Mutating a nanobody against a cyanobacterial Arm DNA-binding domain

The target is an Arm DNA-binding domain-containing protein from Cyanophyceae.

Target sequence: MSNSQRLPKGSVSIEGFQGWLRLRLPRQLYGGKQKYLTLGMADTLENRKAAELKARQIELDIISDNFDATLELIRANL

Starting nanobody, numbered sequentially along the chain: EVQLVESGGGLVQAGGSLRLSCVASGITGDFPTLAWYRQPPGNERDWVATIVADLIRYADSVKGRFTVSRDNAKNTLYLQMNSLEPEDTATYYCWDYGRNIWGQGTLVTVSS

The predicted pose of the binder on its target:
């Protein structure tokens, strides 16, 4: 984890869990509960780059009033 | 505490241009993720544009006419508005999504 400890509040962050990548979604979307989106990717440097792009796209959707909190559309396109 | 101050609003004729600024102060750490919203008279706030890292998205109603940019060294978000139309008349707000903080707004009036 480089300088990622300084991500702005409300960010989507990338986390390795048991060798696989997932995204941590902002708690404010889920009433204070932590929600994860598993990516189906092994935790490698190349896959972290892809996850970073996905994380920023999700943030863009959230801030642009275009986010599906059910995650159904996002999961269909993974 | 983070504070946002918008400026650059004014009266302009249709077809004209304005450049808005949103200066963020009180920042510790990374520059906040900011967006532009606007509130036409008598209406709710509408999303205008968002920048996240290098990704930019615009509302369909302003695509091709508005350009958002960011100067991280100056903690400033910009909105360049070209080819202004009367329906662009609104108070424009800068929004810090993560902190749920809004600026006080800057009024843009586009006359026909």
């Amino acid at each position: 984890m480089s300088n990622s400890q300084r991500l702005p509040k409300g960010s989507v962050s990338i986390e390795g869990f048991q060798g696989w990548l997932r995204l941590r979604l902002p708690r404010q979307l889920y009433g204070g509960k932590q929600k994860y989106l598993t990516l189906g990717m092994a935790d490698t440097l190349e896959n972290r780059k892809a996850a970073e792009l996905k994380a920023r796209q999700i943030e863009l959707d959230i801030i642009s009033d275009n986010f599906d909190a059910t995650l159904e559309l996002i999961r269909a396109n993974l | 505490e983070v504070q946002l101050v918008e400026s650059g609003g004014g009266l302009v004729q249709a077809g004209g241009s304005l450049r808005l600024s949103c200066v963020a102060s009180g920042i510790t750490g990374d520059f906040p993720t900011l967006a532009w919203y606007r509130q036409p008279p008598g209406n709710e706030r509408d999303w205008v544009a968002t920048i996240v890292a290098d990704l930019i998205r615009y509302a369909d109603s302003v695509k091709g006419r508005f350009t958002v940019s960011r100067d991280n060294a100056k903690n400033t978000l910009y909105l360049q508005m070209n080819s202004l139309e009367p329906e662009d008349t609104a108070t424009y707000y800068c929004w810090d999504y993560g902190r749920n903080i809004w600026g006080q707004g800057t009024l843009v009036t586009v006359s026909s």

All structures and binding outcomes described here were computed, and none was measured.

1. The first mutant carried Leu55→Arg in the nanobody's CDR2. The leucine had no assignable contacts, since the starting design could not be placed reliably on the target. The mutation was disfavored by the calculation and was dropped. The arginine mutant also lacked a dependable binding mode, so contacts offered no explanation.

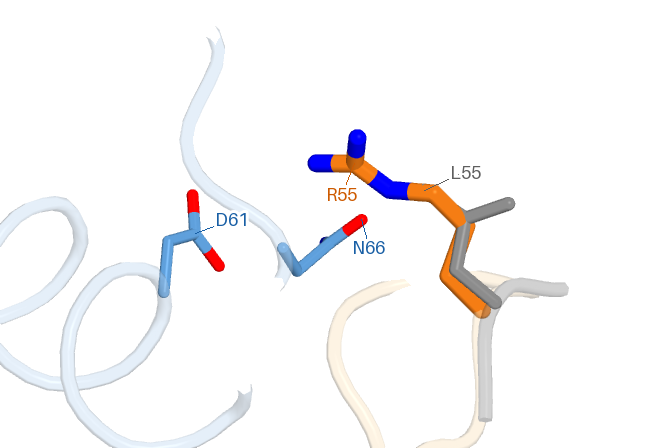
Leu55→Arg near target Asp61 and Asn66, with the old binder laid onto the new pose; in the close-ups, the old side chain is gray, the new one orange and the target's residues blue. In every panel, a dashed line is a polar contact in that particular model; some don't hold up in repeat predictions, and the text doesn't count them.

2. Ala53→Tyr + Gly98→Tyr enlarged small residues in CDR2 and CDR3, neither of which had a known partner. The pair was predicted to be beneficial, and this mutant became the best design so far. Tyr53 lay against target Arg56, while Tyr98 covered target Pro8, Gly10 and Ser11 and hydrogen-bonded to Glu59. The rings probably supplied surface that alanine and glycine could not, anchoring the nanobody to both a helix and a loop. Their separate contributions were not resolved.

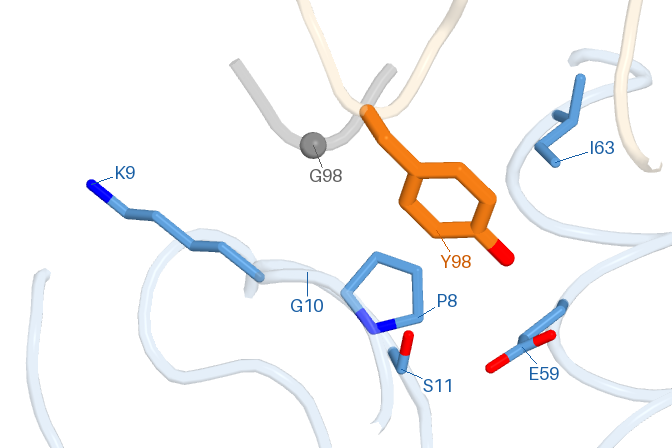
Gly98→Tyr beside target Pro8, Lys9, Gly10, Ser11, Glu59 and Ile63.

3. Arg57→Trp + Tyr98→Glu replaced a CDR2 arginine that rested on target Leu60 and formed a salt bridge with Asp61, along with the tyrosine bonded to target Glu59. The calculation strongly disfavored this mutant, and no credible complex remained. Tryptophan cannot form the salt bridge, and glutamate would bring a negative charge toward target Glu59. Either could have been responsible.

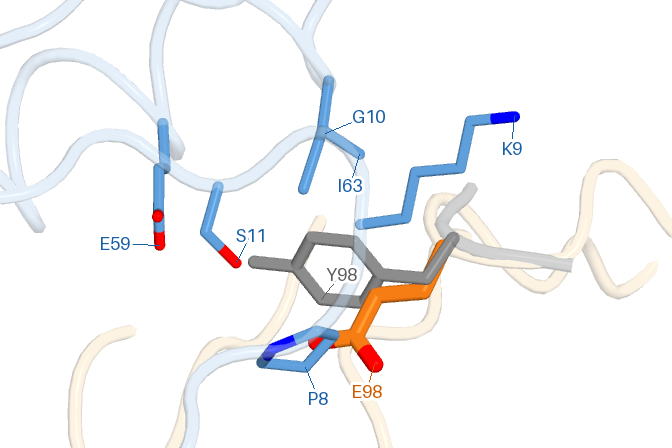
Tyr98→Glu, laid onto the earlier design's pose, with target Pro8, Gly10, Ser11 and Glu59.

4. Pro32→Ala + Arg57→Lys changed a CDR1 proline with no consistent target contact and the arginine next to target Leu60 and Asp61. The result was predicted to be neutral, and neither mutation was kept. Ala32 made no consistent contact either, Lys57 preserved both of the arginine's interactions, and the nanobody's Leu55 now reached target Leu60. A long, positively charged side chain of either kind appeared to suit position 57.

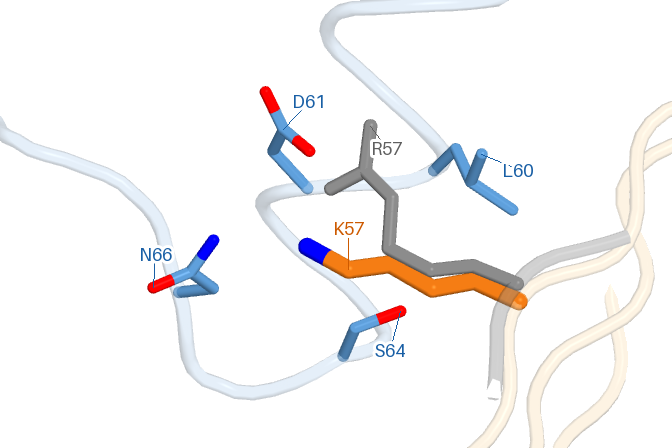
Arg57→Lys with target Leu60, Asp61, Ser64 and Asn66.

5. Asn100→Asp altered a CDR3 residue that had no steady partner on the target. The mutation was predicted to stabilize the complex and was carried forward. Asp100 had no steady partner in this model either, although the nanobody's Thr33 gained a contact with target Ile63. The contacts did not readily explain the improvement; longer-range attraction to a positive charge on the target was one possibility.

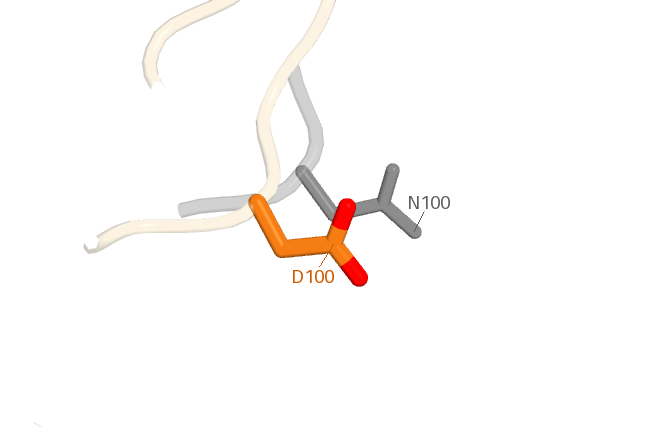
Asn100→Asp, with no target residue close enough to be drawn.

6. Tyr97→Met replaced a CDR3 tyrosine that lay against target Gly10, Ile62 and Ile63 and hydrogen-bonded to the Gly10 backbone. The mutation was predicted to be strongly deleterious, leaving no reliable binding mode. Methionine is hydrophobic but has neither the ring nor the hydroxyl. With the rest of this design unchanged, it apparently could not make up for their loss.

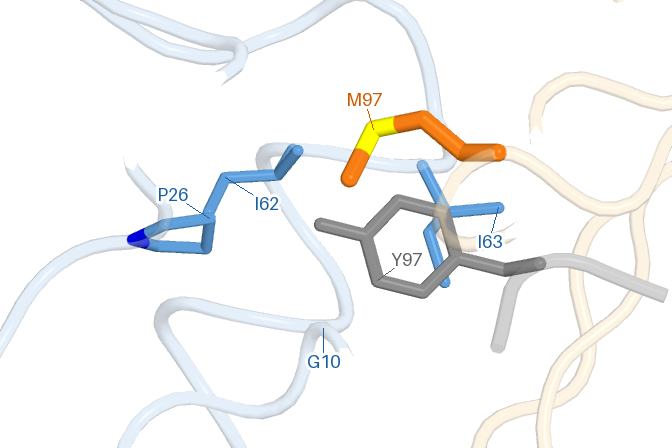
Tyr97→Met with target Gly10, Pro26, Ile62 and Ile63.

7. In Ala35→Lys + Arg57→Tyr, the CDR1 alanine had only grazed target Ile63, whereas the arginine had engaged target Leu60 and Asp61. This combination was heavily disfavored by the calculation, and the nanobody could no longer be positioned with confidence. Lysine probably crowded a charge against the hydrophobic isoleucine, and tyrosine gave up the salt bridge. The two effects could not be separated.

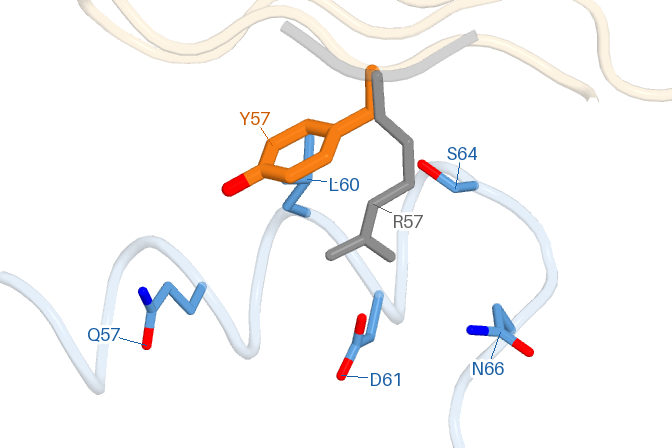
Arg57→Tyr, laid onto the earlier design's pose, with target Gln57, Leu60, Asp61 and Ser64.

8. Thr50→Val + Tyr98→Val removed two hydroxyl-bearing residues. Thr50, in CDR2, had touched target Leu60 and Ile63 and hydrogen-bonded to Ser64; Tyr98 had touched target Pro8, Ser11 and Glu59, bonding to the last. The pair was predicted to destabilize the complex and was not adopted. Val50 kept the hydrophobic contacts without the hydrogen bond, and Val98 merely brushed target Lys9 and Ser11. The nanobody's Arg57 gained a hydrogen bond to target Ser64, but its Thr33 and Tyr37 lost their hold on target Ile63, and its Asp46 approached the like-charged target Asp65. Valine was probably too short to replace Tyr98, though position 50 may also have contributed.

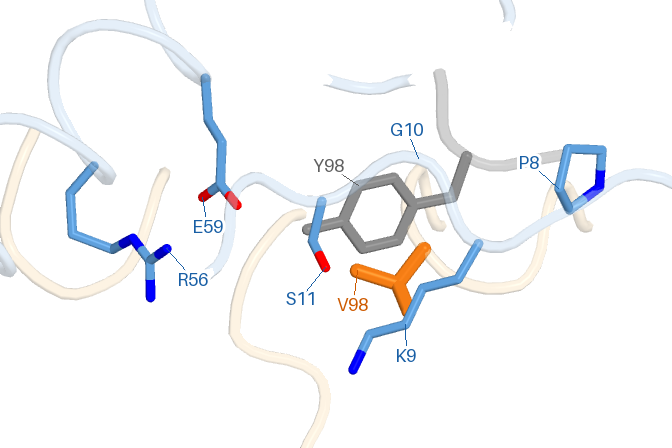
Tyr98→Val with target Pro8, Lys9, Ser11 and Glu59.

9. Arg57→Thr + Tyr97→Phe changed the salt-bridge partner of target Asp61 and the tyrosine bonded to the backbone of target Gly10. A large destabilization was predicted, with no dependable pose. Threonine is short and uncharged, and phenylalanine keeps the ring but lacks the hydroxyl. The mutant thus gave up the means to make two polar links at once, which plausibly accounted for the result.

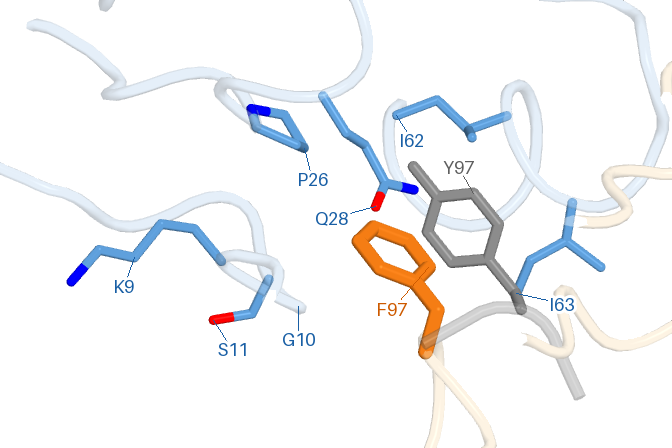
Tyr97→Phe with target Gly10, Gln28, Ile62 and Ile63.

10. Val52→Thr + Tyr98→Val combined a change at a CDR2 valine, seated against target Arg56, Glu59 and Leu60, with removal of the ring beside target Pro8, Ser11 and Glu59. The calculation disfavored the pair by a wide margin, and no convincing complex emerged. Mutant 8 had held a pose with Val98, which suggested that a polar hydroxyl at position 52 added to the damage. That inference was tentative, because the two mutants also differed at position 50.

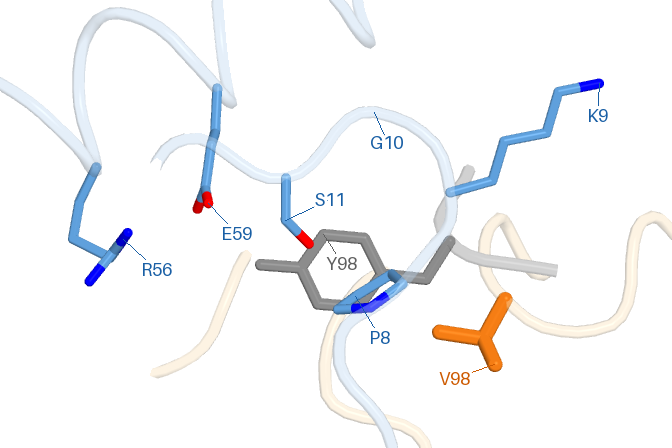
Tyr98→Val with target Pro8, Gly10, Ser11, Arg56 and Glu59.

11. Thr50→Ala + Tyr97→Met replaced the threonine contacting target Leu60, Ile63 and Ser64 and the tyrosine contacting target Gly10, Ile62 and Ile63. The combination was strongly favored by the calculation and became the best design so far. Ala50 made only glancing contact with target Leu60 and Ile63, while Met97 fitted against target Gly10, Ile62 and Ile63. Elsewhere in the nanobody, Ala35 settled onto target Ile63 as Thr33 lost that contact, Tyr53 hydrogen-bonded to target Arg56, and Tyr98 formed a backbone-to-backbone hydrogen bond with target Lys9.

This mutant differed from mutant 6 only at position 50, so alanine there turned a predicted loss into a gain when Met97 was present. The smaller side chain may have let the nanobody sit more snugly around target Ile63, with the flexible methionine adapting to the fit. Ala50 was not tested alongside Tyr97.

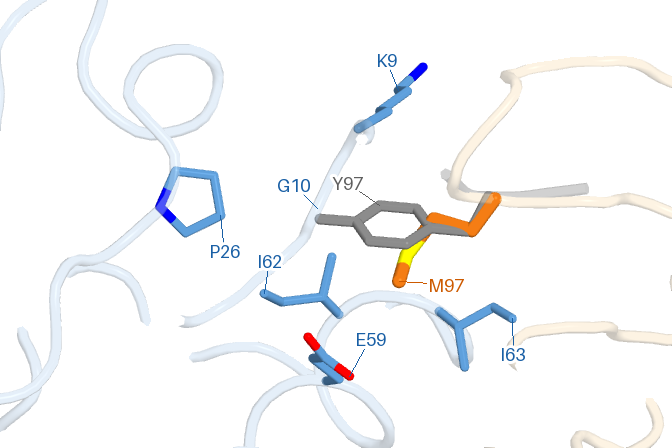
Tyr97→Met with target Lys9, Gly10, Ile62 and Ile63.

12. Ala50→Thr + Met97→Phe changed the alanine lying lightly against target Leu60 and Ile63 and the methionine against target Gly10, Ile62 and Ile63. The mutant was predicted to be highly deleterious. Thr50 recovered its hydrogen bond to target Ser64, and Phe97 kept both isoleucines but touched target Gln28 instead of Gly10. The nanobody's Ala35 lost target Ile63, its Leu55 lost target Leu53, and its Tyr53 no longer bonded to target Arg56. The bulkier pair probably disturbed the close fit, at a cost the restored hydrogen bond could not cover.

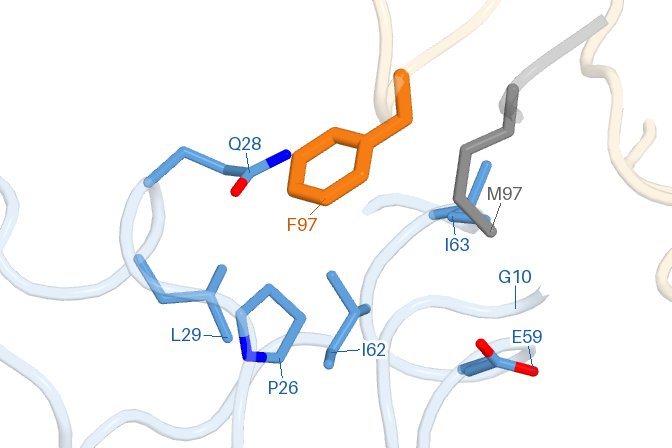
Met97→Phe with target Gly10, Gln28, Ile62 and Ile63.

13. Arg57→Asn was a single mutation of the residue that leaned on target Leu60 and paired with Asp61. It was predicted to destabilize the complex severely. Asn57 still touched the leucine, but the salt bridge was gone, as were the links from the nanobody's Tyr53, Leu55 and Met97 to target Arg56 (the hydrogen bond), Leu60 and Gly10, respectively. Together with the tolerance of lysine in mutant 4, this pointed to a need for positive charge and reach at position 57.

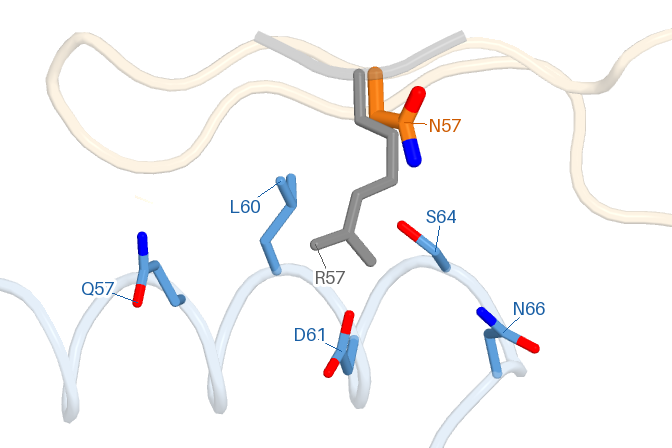
Arg57→Asn with target Gln57, Leu60, Asp61 and Ser64.

14. Leu34→Arg changed a CDR1 residue in only marginal contact with target Ile63. The calculation weighed heavily against it. Arg34 remained just as marginal, but the nanobody's Leu55, Met97 and Asp100 lost contact with target Leu53, Gly10 and Lys9, respectively. The effect was probably indirect: this position usually faces a nanobody's hydrophobic core, where a charge could unsettle the binding loops.

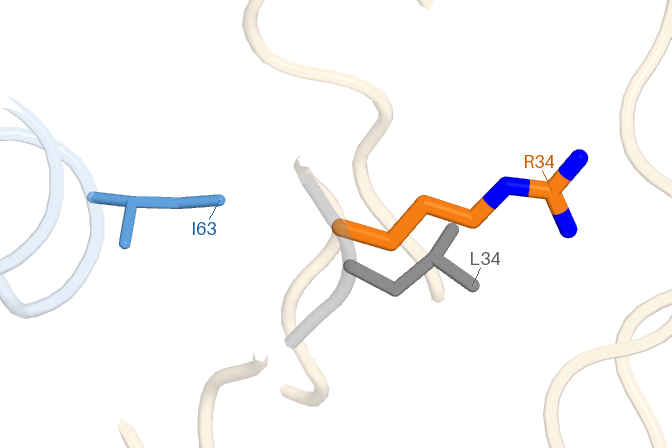
Leu34→Arg near target Ile63.

15. Tyr98→Phe + Asp100→Leu made CDR3 more hydrophobic. Tyr98 had touched target Pro8, Ser11 and Glu59, with hydrogen bonds to Glu59 and the Lys9 backbone, and Asp100 by now formed a salt bridge with target Lys9. The pair was predicted to be strongly deleterious. The nanobody adopted a different pose, with Phe98 against target Glu52 and Leu100 against target Leu7. The hydroxyl, the negative charge or both had probably helped to specify the earlier orientation.

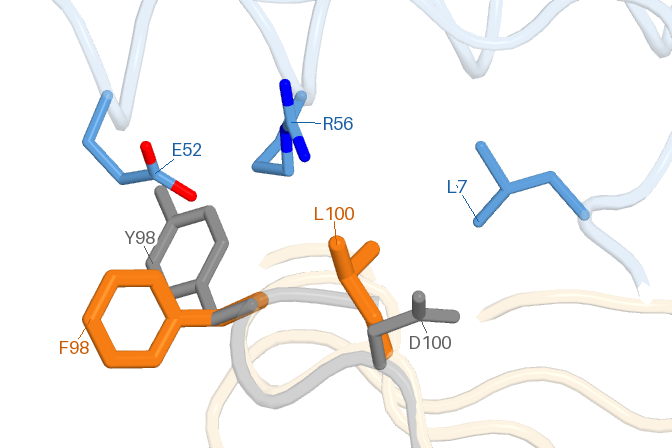
Tyr98→Phe + Asp100→Leu with target Leu7, Glu52 and Arg56, the old binder laid onto the new pose.

16. Ala35→Leu + Leu55→Ser enlarged the alanine against target Ile63 and shortened the leucine that spanned target Leu53, Arg56, Gln57 and Leu60. This mutant was sharply disfavored by the calculation and yielded no trustworthy pose. Leucine may have overfilled the space at position 35, while serine would leave hydrophobic surface on the target helix uncovered. Neither mutation was tested alone.

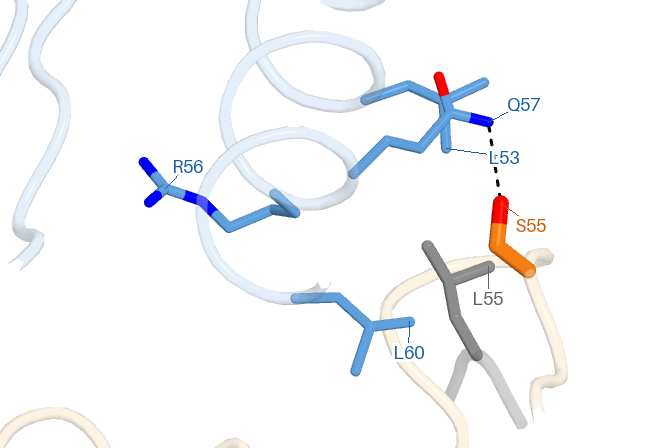
Leu55→Ser with target Leu53, Arg56, Gln57 and Leu60.

The best design overall was mutant 11, which carried Thr50→Ala + Ala53→Tyr + Tyr97→Met + Gly98→Tyr + Asn100→Asp. It had a confidently modelled interface and was strongly favored by the calculation over the starting design.

Final sequence: EVQLVESGGGLVQAGGSLRLSCVASGITGDFPTLAWYRQPPGNERDWVAAIVYDLIRYADSVKGRFTVSRDNAKNTLYLQMNSLEPEDTATYYCWDMYRDIWGQGTLVTVSS

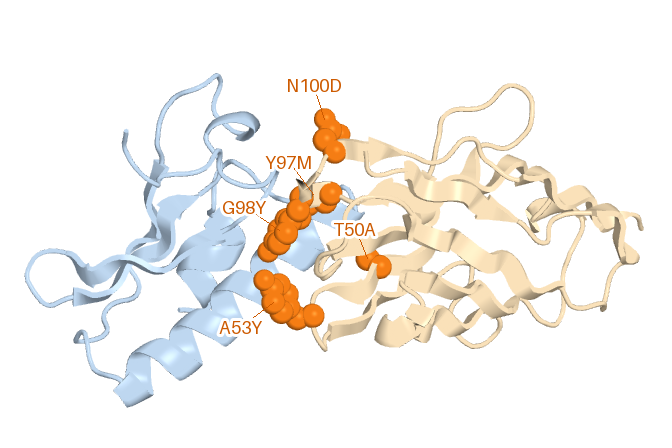
The whole final complex, with the target in pale blue, the binder in pale orange and the side chains that differ from the start as orange spheres.

The predictions favored a binder that gripped both the target's helical face from Leu53 to Ser64 and its Pro8–Ser11 loop. Target Ile63 was central, surrounded by the nanobody's Ala35, Trp95 and Met97, with framework Tyr37 bonding to its backbone and framework Trp47 resting on neighboring target Ser64. Methionine at position 97 was favored only together with the small Ala50. Along the helix, hydrophobic Val52 and Leu55 covered target Leu60, Tyr53 engaged target Arg56, and position 57 needed a long cation, arginine or lysine, for target Asp61. At the loop, the predictions favored Tyr98, bridging to target Glu59, and an acidic residue at position 100 facing target Lys9.

The main things to avoid, according to the predictions, were losing the charge at position 57, introducing one at position 34, and combining Met97 with Thr50. Larger residues at position 35, polar ones at 52 or 55, and replacements for Tyr98 or Asp100 were also disfavored, although that evidence came mostly from paired mutations.